# Designing an antibody against a LysR-type helix-turn-helix domain

The patch of target covered by this antibody has two electrical characters. On one side, helices present the acidic residues Glu29, Asp32, Glu33 and Glu43, with Arg38 and Ala39 close by. On the other, Lys70, Arg71, Arg80 and Arg86 form a largely basic surface. The target is a LysR-type domain from Gemmatimonadota, a member of a family of bacterial transcription regulators that use this fold to bind DNA.

Target sequence: MSQLQPRHKLWLTWKGRFLMGPRYLRFLEAVDETGTIRAAGQEVGWSYRTCLNRLREMERVLGEKVLATKRGGVSRGGARLTPAARRLVKLFTSWRSAAIRASDAAFRKLVRR

The binder is an antibody Fv, made of a heavy and a light variable domain. Residues are numbered sequentially along each chain.

Starting design: VH: QVQLVQSGAEVKKPGSSVKVSCKASGYTFKLYQTHWVRQAPGQGLEWMGWIIVGFGLIQYNEKFKGRVTITADKSTSTAYMELSSLRSEDTAVYYCARLSRRHAYWGQGTTVTVSS VL: DIQMTQSPSSLSASVGDRVTITCKASQNIDSYLAWYQQKPGKAPKSLISSTGSLQSGVPSRFSGSGSGTDFTLTISSLQPEDFATYFCQQSETNPWTFGQGTKVEIK

The predicted pose of the binder on its target:
């Protein structure tokens, strides 16, 4: 029993439809860290086409843009999070931390010592 | 941990070239923007250019037209900045940095002194 | 290129003072502004990203505000270790550019 460890899969929905999960969170963070959709996709194991499809679906579900794209110098793919996307990243991160703490506390109570 | 370690200080004569190296560790180097920024004594920070080596993307500050060359080696996770036709006003501390909209990680700086 | 202009260029203050530094962009940069602290002989240290997001390990006496073209860094109660030069930097558009710096000195 001491080797038993809980694991978590968390995701958000909007009006009953899937919005984002942990890999989506990592992707959005990677957009701001790398500055491009392609590099962010590689960080999370998504092809460029997958990135675009999942962004399009997120925006359709949410009803607003999650990325803003601007040309950076002579190169393509300059991308950054919109304010709405930044709020989602902060919310998901804070919620995940709180949920994991509560779940771990419940697990400890259920496991006899 | 993200770390950027630069090559040592250099003293150069006018008209020569300098090449500064920047060894990155703790992250997937080829996917991130590596920036070069210099600072002359008592002056502000002056952006020189950036590279994302994994995609062959490079941009230079127009001020340095034809004098600056930024390269990188994916296999060693090392970025390079070469400045040619050195002048006394090129005396500065040269920094490499991983800059993003979320975080900034700076190398320790490389002092380049141009004097006769 | 987007010019970043800081005010003042330097200031003198005492420990405990409230210090305000402004940064003005020549174009709208939305919220894509960072603040750095630099001490002599050291690399810049990141304080704030995205106008007001405090970096890990940065004391809560530092805060940032603004949007569009006008931004402010505030140190609510200046400490001895805060005497340094402060730079703003925009990340809206390449090339990313820096303000000329504001030196905060002991009065």
């Amino acid at each position: 029993m001491s080797q038993l460890q809980p694991r978590h899969k968390l995701w958000l929905t909007w009006k009953g439809r899937f919005l984002m999960g942990p890999r989506y969170l990592r992707f959005l963070e990677a957009v701001d860290e790398t500055g491009t959709i392609r590099a962010a996709g590689q960080e999370v194991g998504w092809s460029y086409r997958t990135c675009l499809n999942r962004l399009r679906e997120m925006e359709r579900v949410l009803g607003e843009k999650v990325l803003a794209t601007k040309r950076g110098g002579v190169s393509r793919g300059g991308a950054r999070l919109t304010p709405a996307a930044r709020r989602l990243v902060k919310l998901f991160t804070s919620w995940r931390s709180a949920a994991i703490r509560a779940s771990d506390a419940a697990f400890r109570k259920l496991v006899r010592r | 941990q993200v770390q950027l370690v630069q090559s040592g200080a250099e003293v150069k004569k006018p008209g020569s070239s300098v090449k500064v190296s920047c060894k990155a560790s703790g992250y997937t180097f080829k996917l991130y923007q590596t920036h070069w920024v210099r600072q002359a004594p008592g002056q502000g920070l002056e952006w020189m250019g950036w590279i994302i080596v994994g995609f062959g993307l490079i941009q230079y500050n127009e001020k340095f037209k034809g004098r600056v060359t930024i390269t990188a080696d994916k296999s060693t996770s090392t970025a390079y900045m070469e400045l040619s036709s050195l002048r006394s006003e090129d005396t500065a501390v040269y920094y490499c940095a991983r800059l993003s909209r979320r975080h900034a990680y700076w190398g320790q700086g490389t002092t380049v002194t141009v004097s006769s | 290129d987007i010019q970043m202009t800081q005010s003042p260029s330097s200031l003198s203050a005492s420990v405990g003072d409230r210090v305000t530094i402004t940064c003005k962009a020549s174009q709208n940069i939305d919220s894509y502004l960072a603040w750095y602290q630099q001490k002599p002989g050291k690399a810049p240290k990141s304080l704030i990203s995205s106008t007001g997001s405090l970096q890990s390990g940065v004391p809560s006496r530092f805060s940032g505000s603004g949007s569009g073209t006008d931004f402010t860094l505030t140190i609510s109660s200046l400490q001895p270790e805060d005497f340094a030069t402060y730079f703003c930097q925009q990340s809206e558009t390449n090339p990313w550019t820096f303000g000329q710096g504001t030196k905060v000195e002991i009065k």

In the starting model, the heavy chain covers the acidic side. Its Arg98 and Arg102 form salt bridges there, Ser100 and His103 hydrogen-bond to Glu33, and Leu31 and Phe55 pack around Ala39. The light chain covers the basic side, where Asp30 and Glu92 pair with Arg80 and Tyr32 lies against Arg80 and Arg86.

Everything said here about structure and binding comes from computation, not from laboratory measurement. Each round tested one or more substitutions on the working design, which changed only when a variant was predicted to bind better.

## 1. Heavy Ser100Leu

This round replaced heavy Ser100, in the third CDR loop, with leucine. Predicted binding was far weaker, and the working design stayed as it was. Ser100 had packed against target Glu33 and hydrogen-bonded to it; with leucine, the model no longer placed the antibody confidently. A likely reason is that leucine's greasy side chain cannot replace a hydrogen bond to an acid.

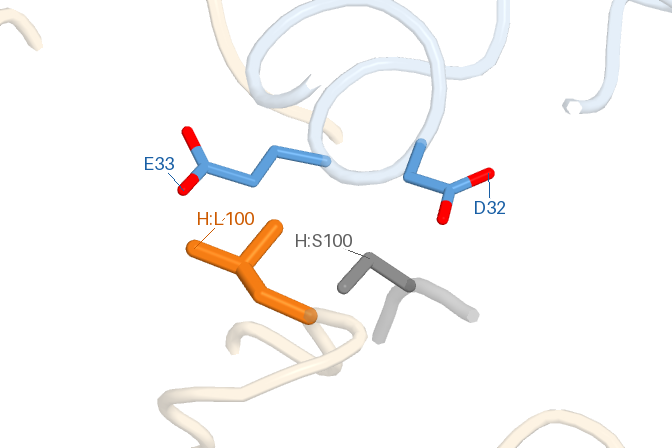
Heavy Ser100Leu beside target Asp32 and Glu33, with the old side chain in gray, the new one in orange and target residues in blue. Here and below, any dashes link polar atoms that lie close in one sampled model; the discussion ignores those that don't recur across predictions.

## 2. Heavy Ser100Pro

The same serine was next changed to proline. The calculation strongly disfavored this too, so the working design was kept. Again the contacts with Glu33 could not be recovered in any reliable placement. Proline, like leucine, lacks the hydroxyl group that serine offers, which may be why both failed.

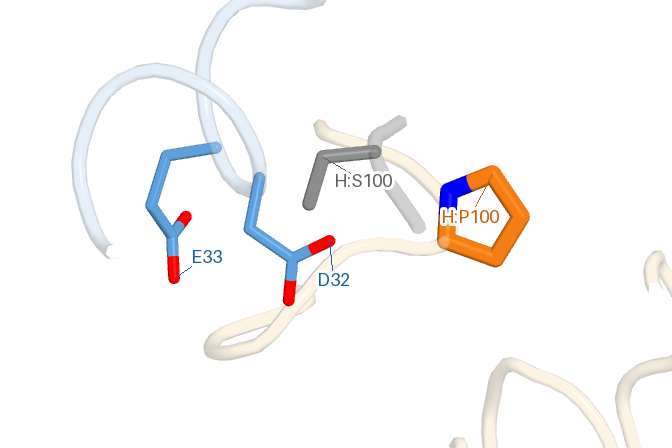
Heavy Ser100Pro beside target Asp32 and Glu33.

## 3. Heavy Tyr32Val and light Glu92Gln

Two substitutions were made together, one in each chain. The result was a large predicted loss, and neither was carried forward. Heavy Tyr32 had packed on target Glu33, Thr34 and Glu43 and hydrogen-bonded to Glu43, while light Glu92 had formed salt bridges with Lys70 and Arg80. Valine cannot make that hydrogen bond and glutamine carries no charge, so either change could have hurt; the round does not separate them.

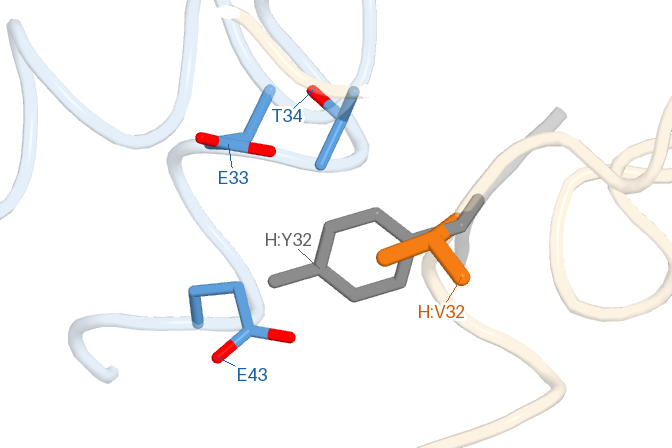
Heavy Tyr32Val near target Glu33, Thr34 and Glu43, with the variant laid onto the earlier design's pose.

## 4. Heavy Leu31Phe and heavy Arg102Asn

Here a larger aromatic replaced heavy Leu31, and asparagine replaced heavy Arg102. Computed binding went down sharply, leaving the working design unchanged. Leu31 had packed on target Ala39, Gln42 and Glu43, and Arg102 had formed salt bridges with Glu29 and Glu33. Losing a positive charge opposite two acids is a plausible part of the problem, but the effect of Phe31 cannot be told apart from it.

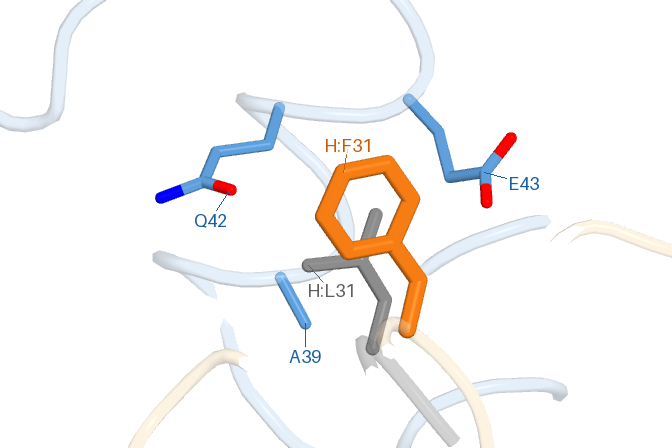
Heavy Leu31Phe near target Ala39, Gln42 and Glu43, with the variant laid onto the earlier design's pose.

## 5. Heavy Gln33Arg, heavy Phe55Met, heavy Leu57Val and light Ser50Val

This round combined four substitutions. Together they were predicted to bind far worse, and all were dropped. In the working design, heavy Phe55 packed on target Arg38 and Ala39, and light Ser50 hydrogen-bonded to Arg86; heavy Gln33 and Leu57 made only slight contact. Valine at light position 50 has no polar group to offer Arg86, which may have contributed, though the blame cannot be assigned.

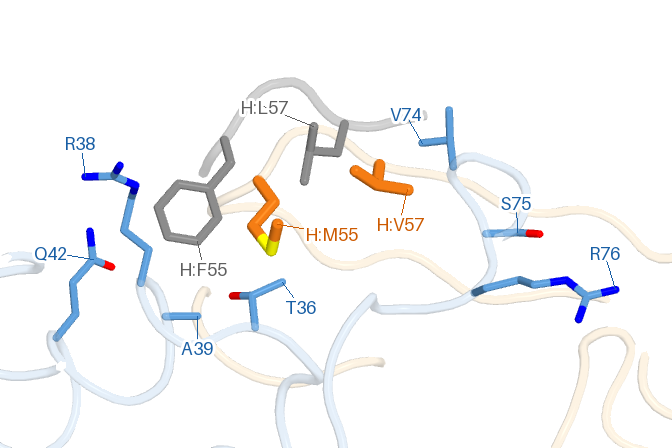
Heavy Phe55Met and Leu57Val near target Arg38, Ala39, Gln42 and Arg76.

## 6. Heavy Thr28Ala, heavy Phe55Leu, heavy Ile58Tyr and heavy Ser100Ala

Four heavy-chain positions changed at once. The set was heavily disfavored by the calculation, and the working design stood. Thr28 had only grazed target Glu43 and Ile58 had no steady contact, whereas Phe55 packed on Arg38 and Ala39 and Ser100 bonded to Glu33. Alanine at position 100 also lacks a hydroxyl, so it is a reasonable suspect, but not a proven one.

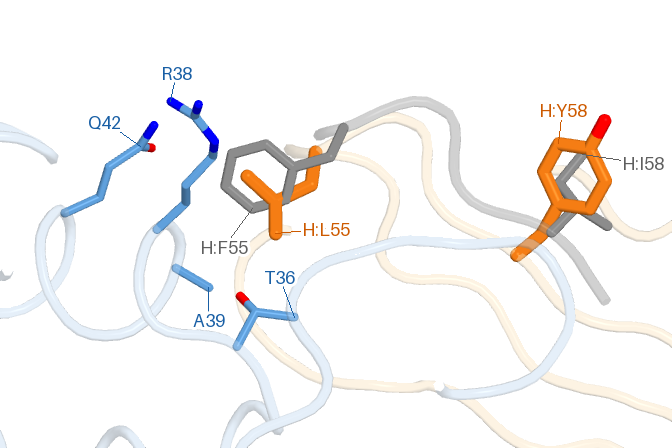
Heavy Phe55Leu and Ile58Tyr near target Thr36, Arg38, Ala39 and Gln42, with the variant laid onto the earlier design's pose.

## 7. Heavy Thr28Arg

Heavy Thr28, in the first CDR loop, was replaced with arginine. Predicted binding was stronger, and this variant became the working design. Where threonine had only touched the edge of target Glu43, the arginine side chain formed a salt bridge with it and hydrogen-bonded to the backbone of Gln42. The gain probably reflects a positive charge placed beside an acid.

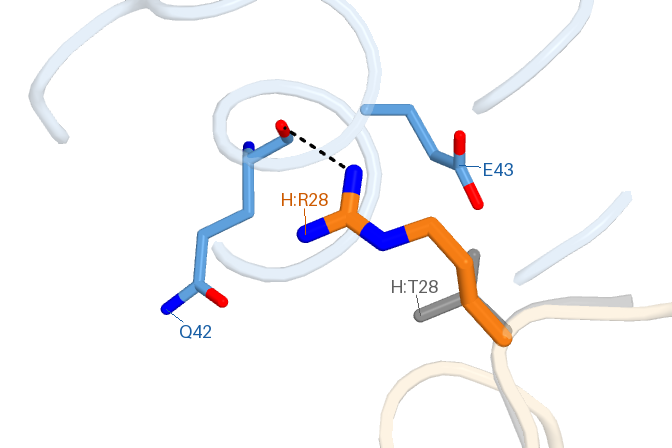
Heavy Thr28Arg beside target Gln42 and Glu43.

## 8. Light Tyr32Arg and light Asn94Val

With heavy Arg28 in place, two light-chain residues were altered. The pair brought a large predicted loss and was not kept. Light Tyr32 had packed on target Arg80, hydrogen-bonded to Arg80 and Arg86, and reached the backbone of Leu81; Asn94 had no steady contact. Putting arginine among target arginines would be expected to cause charge repulsion, although Asn94Val was not tested separately.

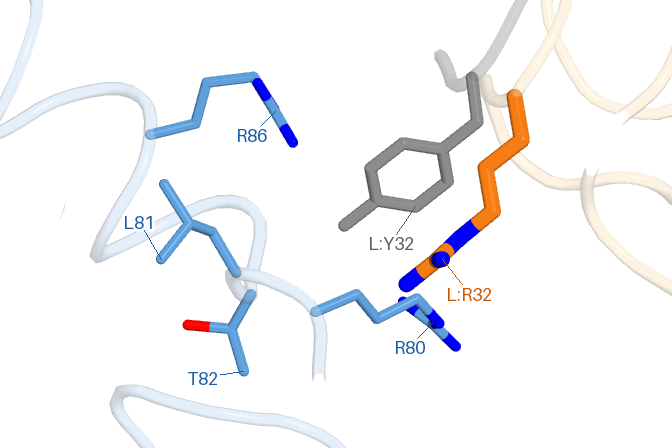
Light Tyr32Arg near target Arg80, Leu81 and Arg86, with the variant laid onto the earlier design's pose.

## 9. Heavy Arg101Asn

Heavy Arg101 was changed to asparagine on its own. Computed binding was essentially unchanged, so the working design kept its arginine. The backbone-to-backbone hydrogen bond with target Asp32 survived, as did packing on that residue, while packing on Arg80 disappeared. An arginine lying against another arginine may have been adding little.

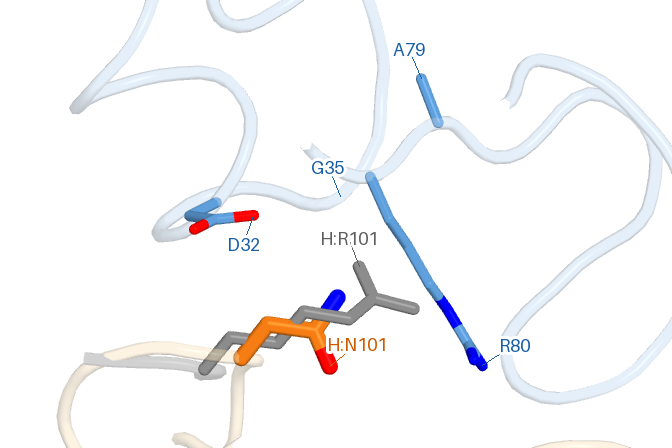
Heavy Arg101Asn near target Asp32, Ala79 and Arg80.

## 10. Heavy Arg102Asn and light Tyr32Thr

Both chains lost a large side chain in this round. The variant was predicted to bind worse, and the working design was retained. Asn102 kept only its packing on target Asp32, giving up the salt bridges with Glu29 and Glu33. Thr32 still packed on Arg80 but made none of tyrosine's hydrogen bonds. The smaller side chains seem to have left too much unfilled, with the share of each unknown.

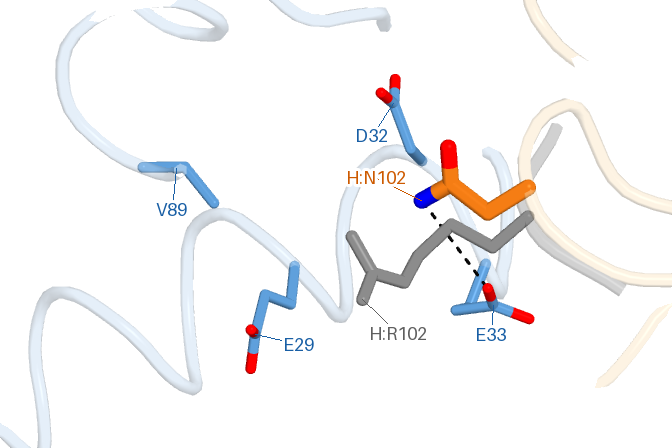
Heavy Arg102Asn near target Glu29, Asp32 and Glu33.

## 11. Heavy Arg28Lys, heavy Arg101Ser, light Asp30Glu and light Glu92Tyr

Two of these four substitutions kept their residue's charge and two removed it. Predicted binding was far weaker, and none was adopted. Light Glu92 had formed a salt bridge with target Arg80, which an uncharged tyrosine cannot do; that may be one cause. Lys28, Ser101 and Glu30 remain unresolved, because they were tested only as part of this set.

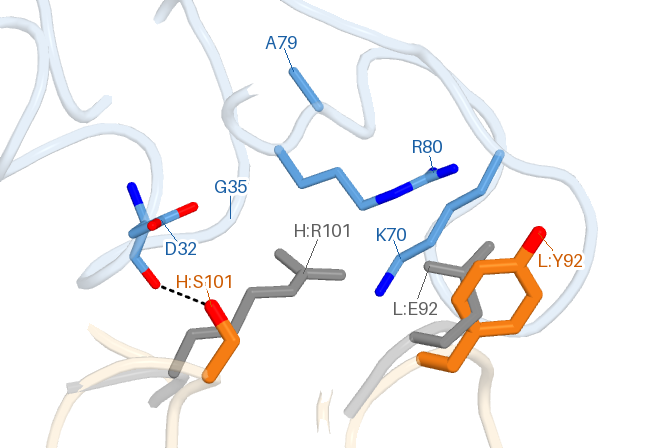
Heavy Arg101Ser and light Glu92Tyr near target Asp32, Lys70, Ala79 and Arg80.

## 12. Light Thr51Tyr and light Thr93Trp

Two light-chain threonines were replaced by large aromatics. The calculation favored the pair, which became the new working design. Tyr51, where threonine had made no steady contact, packed on target Asp32, Arg86 and Lys90 and hydrogen-bonded to Asp32. Trp93 spread over residues 68 to 70, Ala79 and Arg80. The extra aromatic surface probably helped, but the round does not show which residue mattered more.

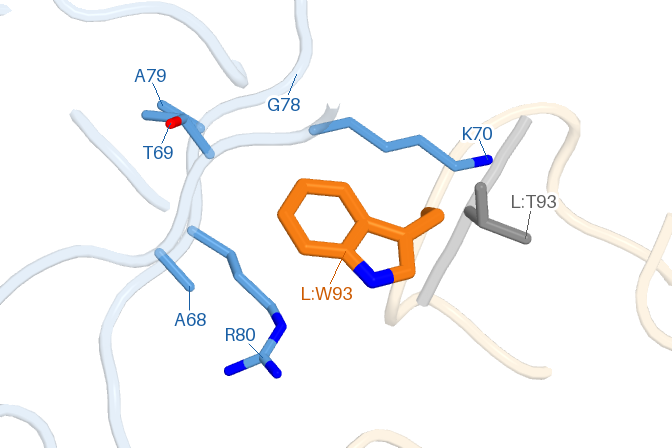
Light Thr93Trp near target Ala68, Thr69, Lys70, Ala79 and Arg80.

## 13. Heavy Phe55Trp

One aromatic replaced another at heavy position 55. This led to a large predicted loss, and phenylalanine stayed. Trp55 packed on the same target residues as before, Arg38, Ala39 and Gln42, and the only other recorded change was light Trp93 losing contact with Ala68. Those contacts do not account for so large a drop; tryptophan's greater bulk is a possible explanation.

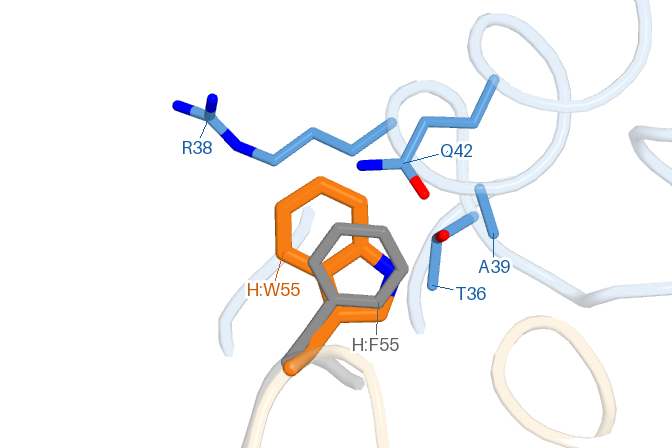
Heavy Phe55Trp near target Arg38, Ala39 and Gln42.

## 14. Heavy Val53Ala, heavy Arg101Asn, light Trp93Ser and light Pro95Ser

Four residues were exchanged for smaller ones. Together they were predicted to bind better, and the working design took on all four. Asn101 kept its backbone bond to target Asp32 but lost arginine's salt bridge there, and Ser93 gave up most of tryptophan's packing. In exchange, light Asp30 packed on Pro83, Tyr51 shifted onto Val89, and the backbone of light Ser91 bonded to Lys70. Smaller side chains may have let the light chain settle differently, but no single substitution can claim the gain.

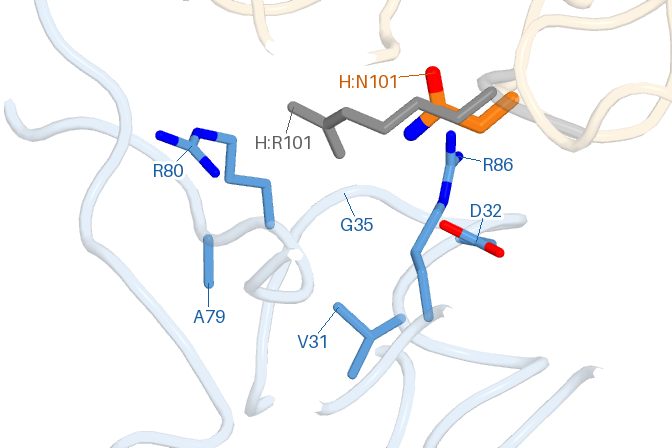
Heavy Arg101Asn near target Asp32, Ala79 and Arg80.

## 15. Light Asp30Pro and light Tyr32Leu

The final round changed two neighbors in the first light-chain loop. Computed binding went down, and the working design was left alone. Pro30 lost the salt bridge with target Arg80, and Leu32 kept packing on Arg80 but not on Arg86, nor did it bond to the backbone of Leu81. Tyr51 regained contact with Asp32, which evidently did not compensate. Losing a negative charge opposite an arginine is a likely contributor.

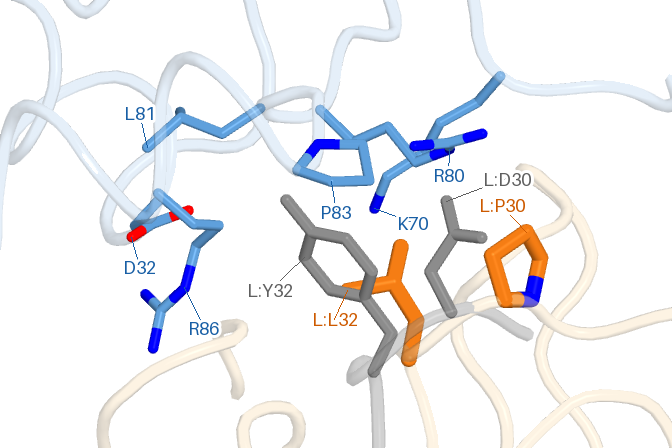
Light Asp30Pro and Tyr32Leu near target Arg80, Leu81, Pro83 and Arg86.

## The best design

The variant from round 14 was the overall best, with predicted binding far stronger than that of the starting design.

Final design: VH: QVQLVQSGAEVKKPGSSVKVSCKASGYRFKLYQTHWVRQAPGQGLEWMGWIIAGFGLIQYNEKFKGRVTITADKSTSTAYMELSSLRSEDTAVYYCARLSNRHAYWGQGTTVTVSS VL: DIQMTQSPSSLSASVGDRVTITCKASQNIDSYLAWYQQKPGKAPKSLISSYGSLQSGVPSRFSGSGSGTDFTLTISSLQPEDFATYFCQQSESNSWTFGQGTKVEIK

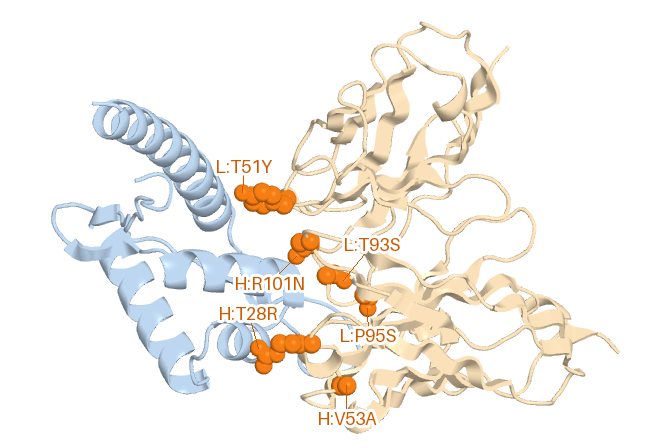
The whole final complex, with the target in pale blue, the binder in pale orange and the side chains that differ from the start as orange spheres.

## What this target wants from a binder

The predictions favor a binder whose charges mirror the target's. Against the acidic helices, the heavy chain wants positive side chains: Arg28 facing Glu43 is the clearest case, since it was tested alone. Arg102 also appears valuable, though both of its replacements came with other changes. Arg101 is more tolerant, with asparagine doing about as well by itself.

Heavy position 100 wants a small side chain with a hydroxyl group to meet Glu33; leucine and proline each failed alone. Heavy position 55 favors phenylalanine against Arg38 and Ala39. Tryptophan failed there alone, while methionine and leucine failed only in combinations.

Against the basic surface, the light chain seems to want acids at positions 30 and 92 and tyrosine at 32, although every test of these came with another substitution. Tyrosine at 51 is promising for the same surface, with the same caution. Position 93 remains open, as both tryptophan and serine appeared in improved combinations.

What to avoid, on this evidence, is a greasy residue facing Glu33, and probably also positive charge near Arg80 and Arg86 or the loss of the light chain's acids. More contact is not a reliable guide by itself: Trp55 kept its packing and still fared much worse in the calculation.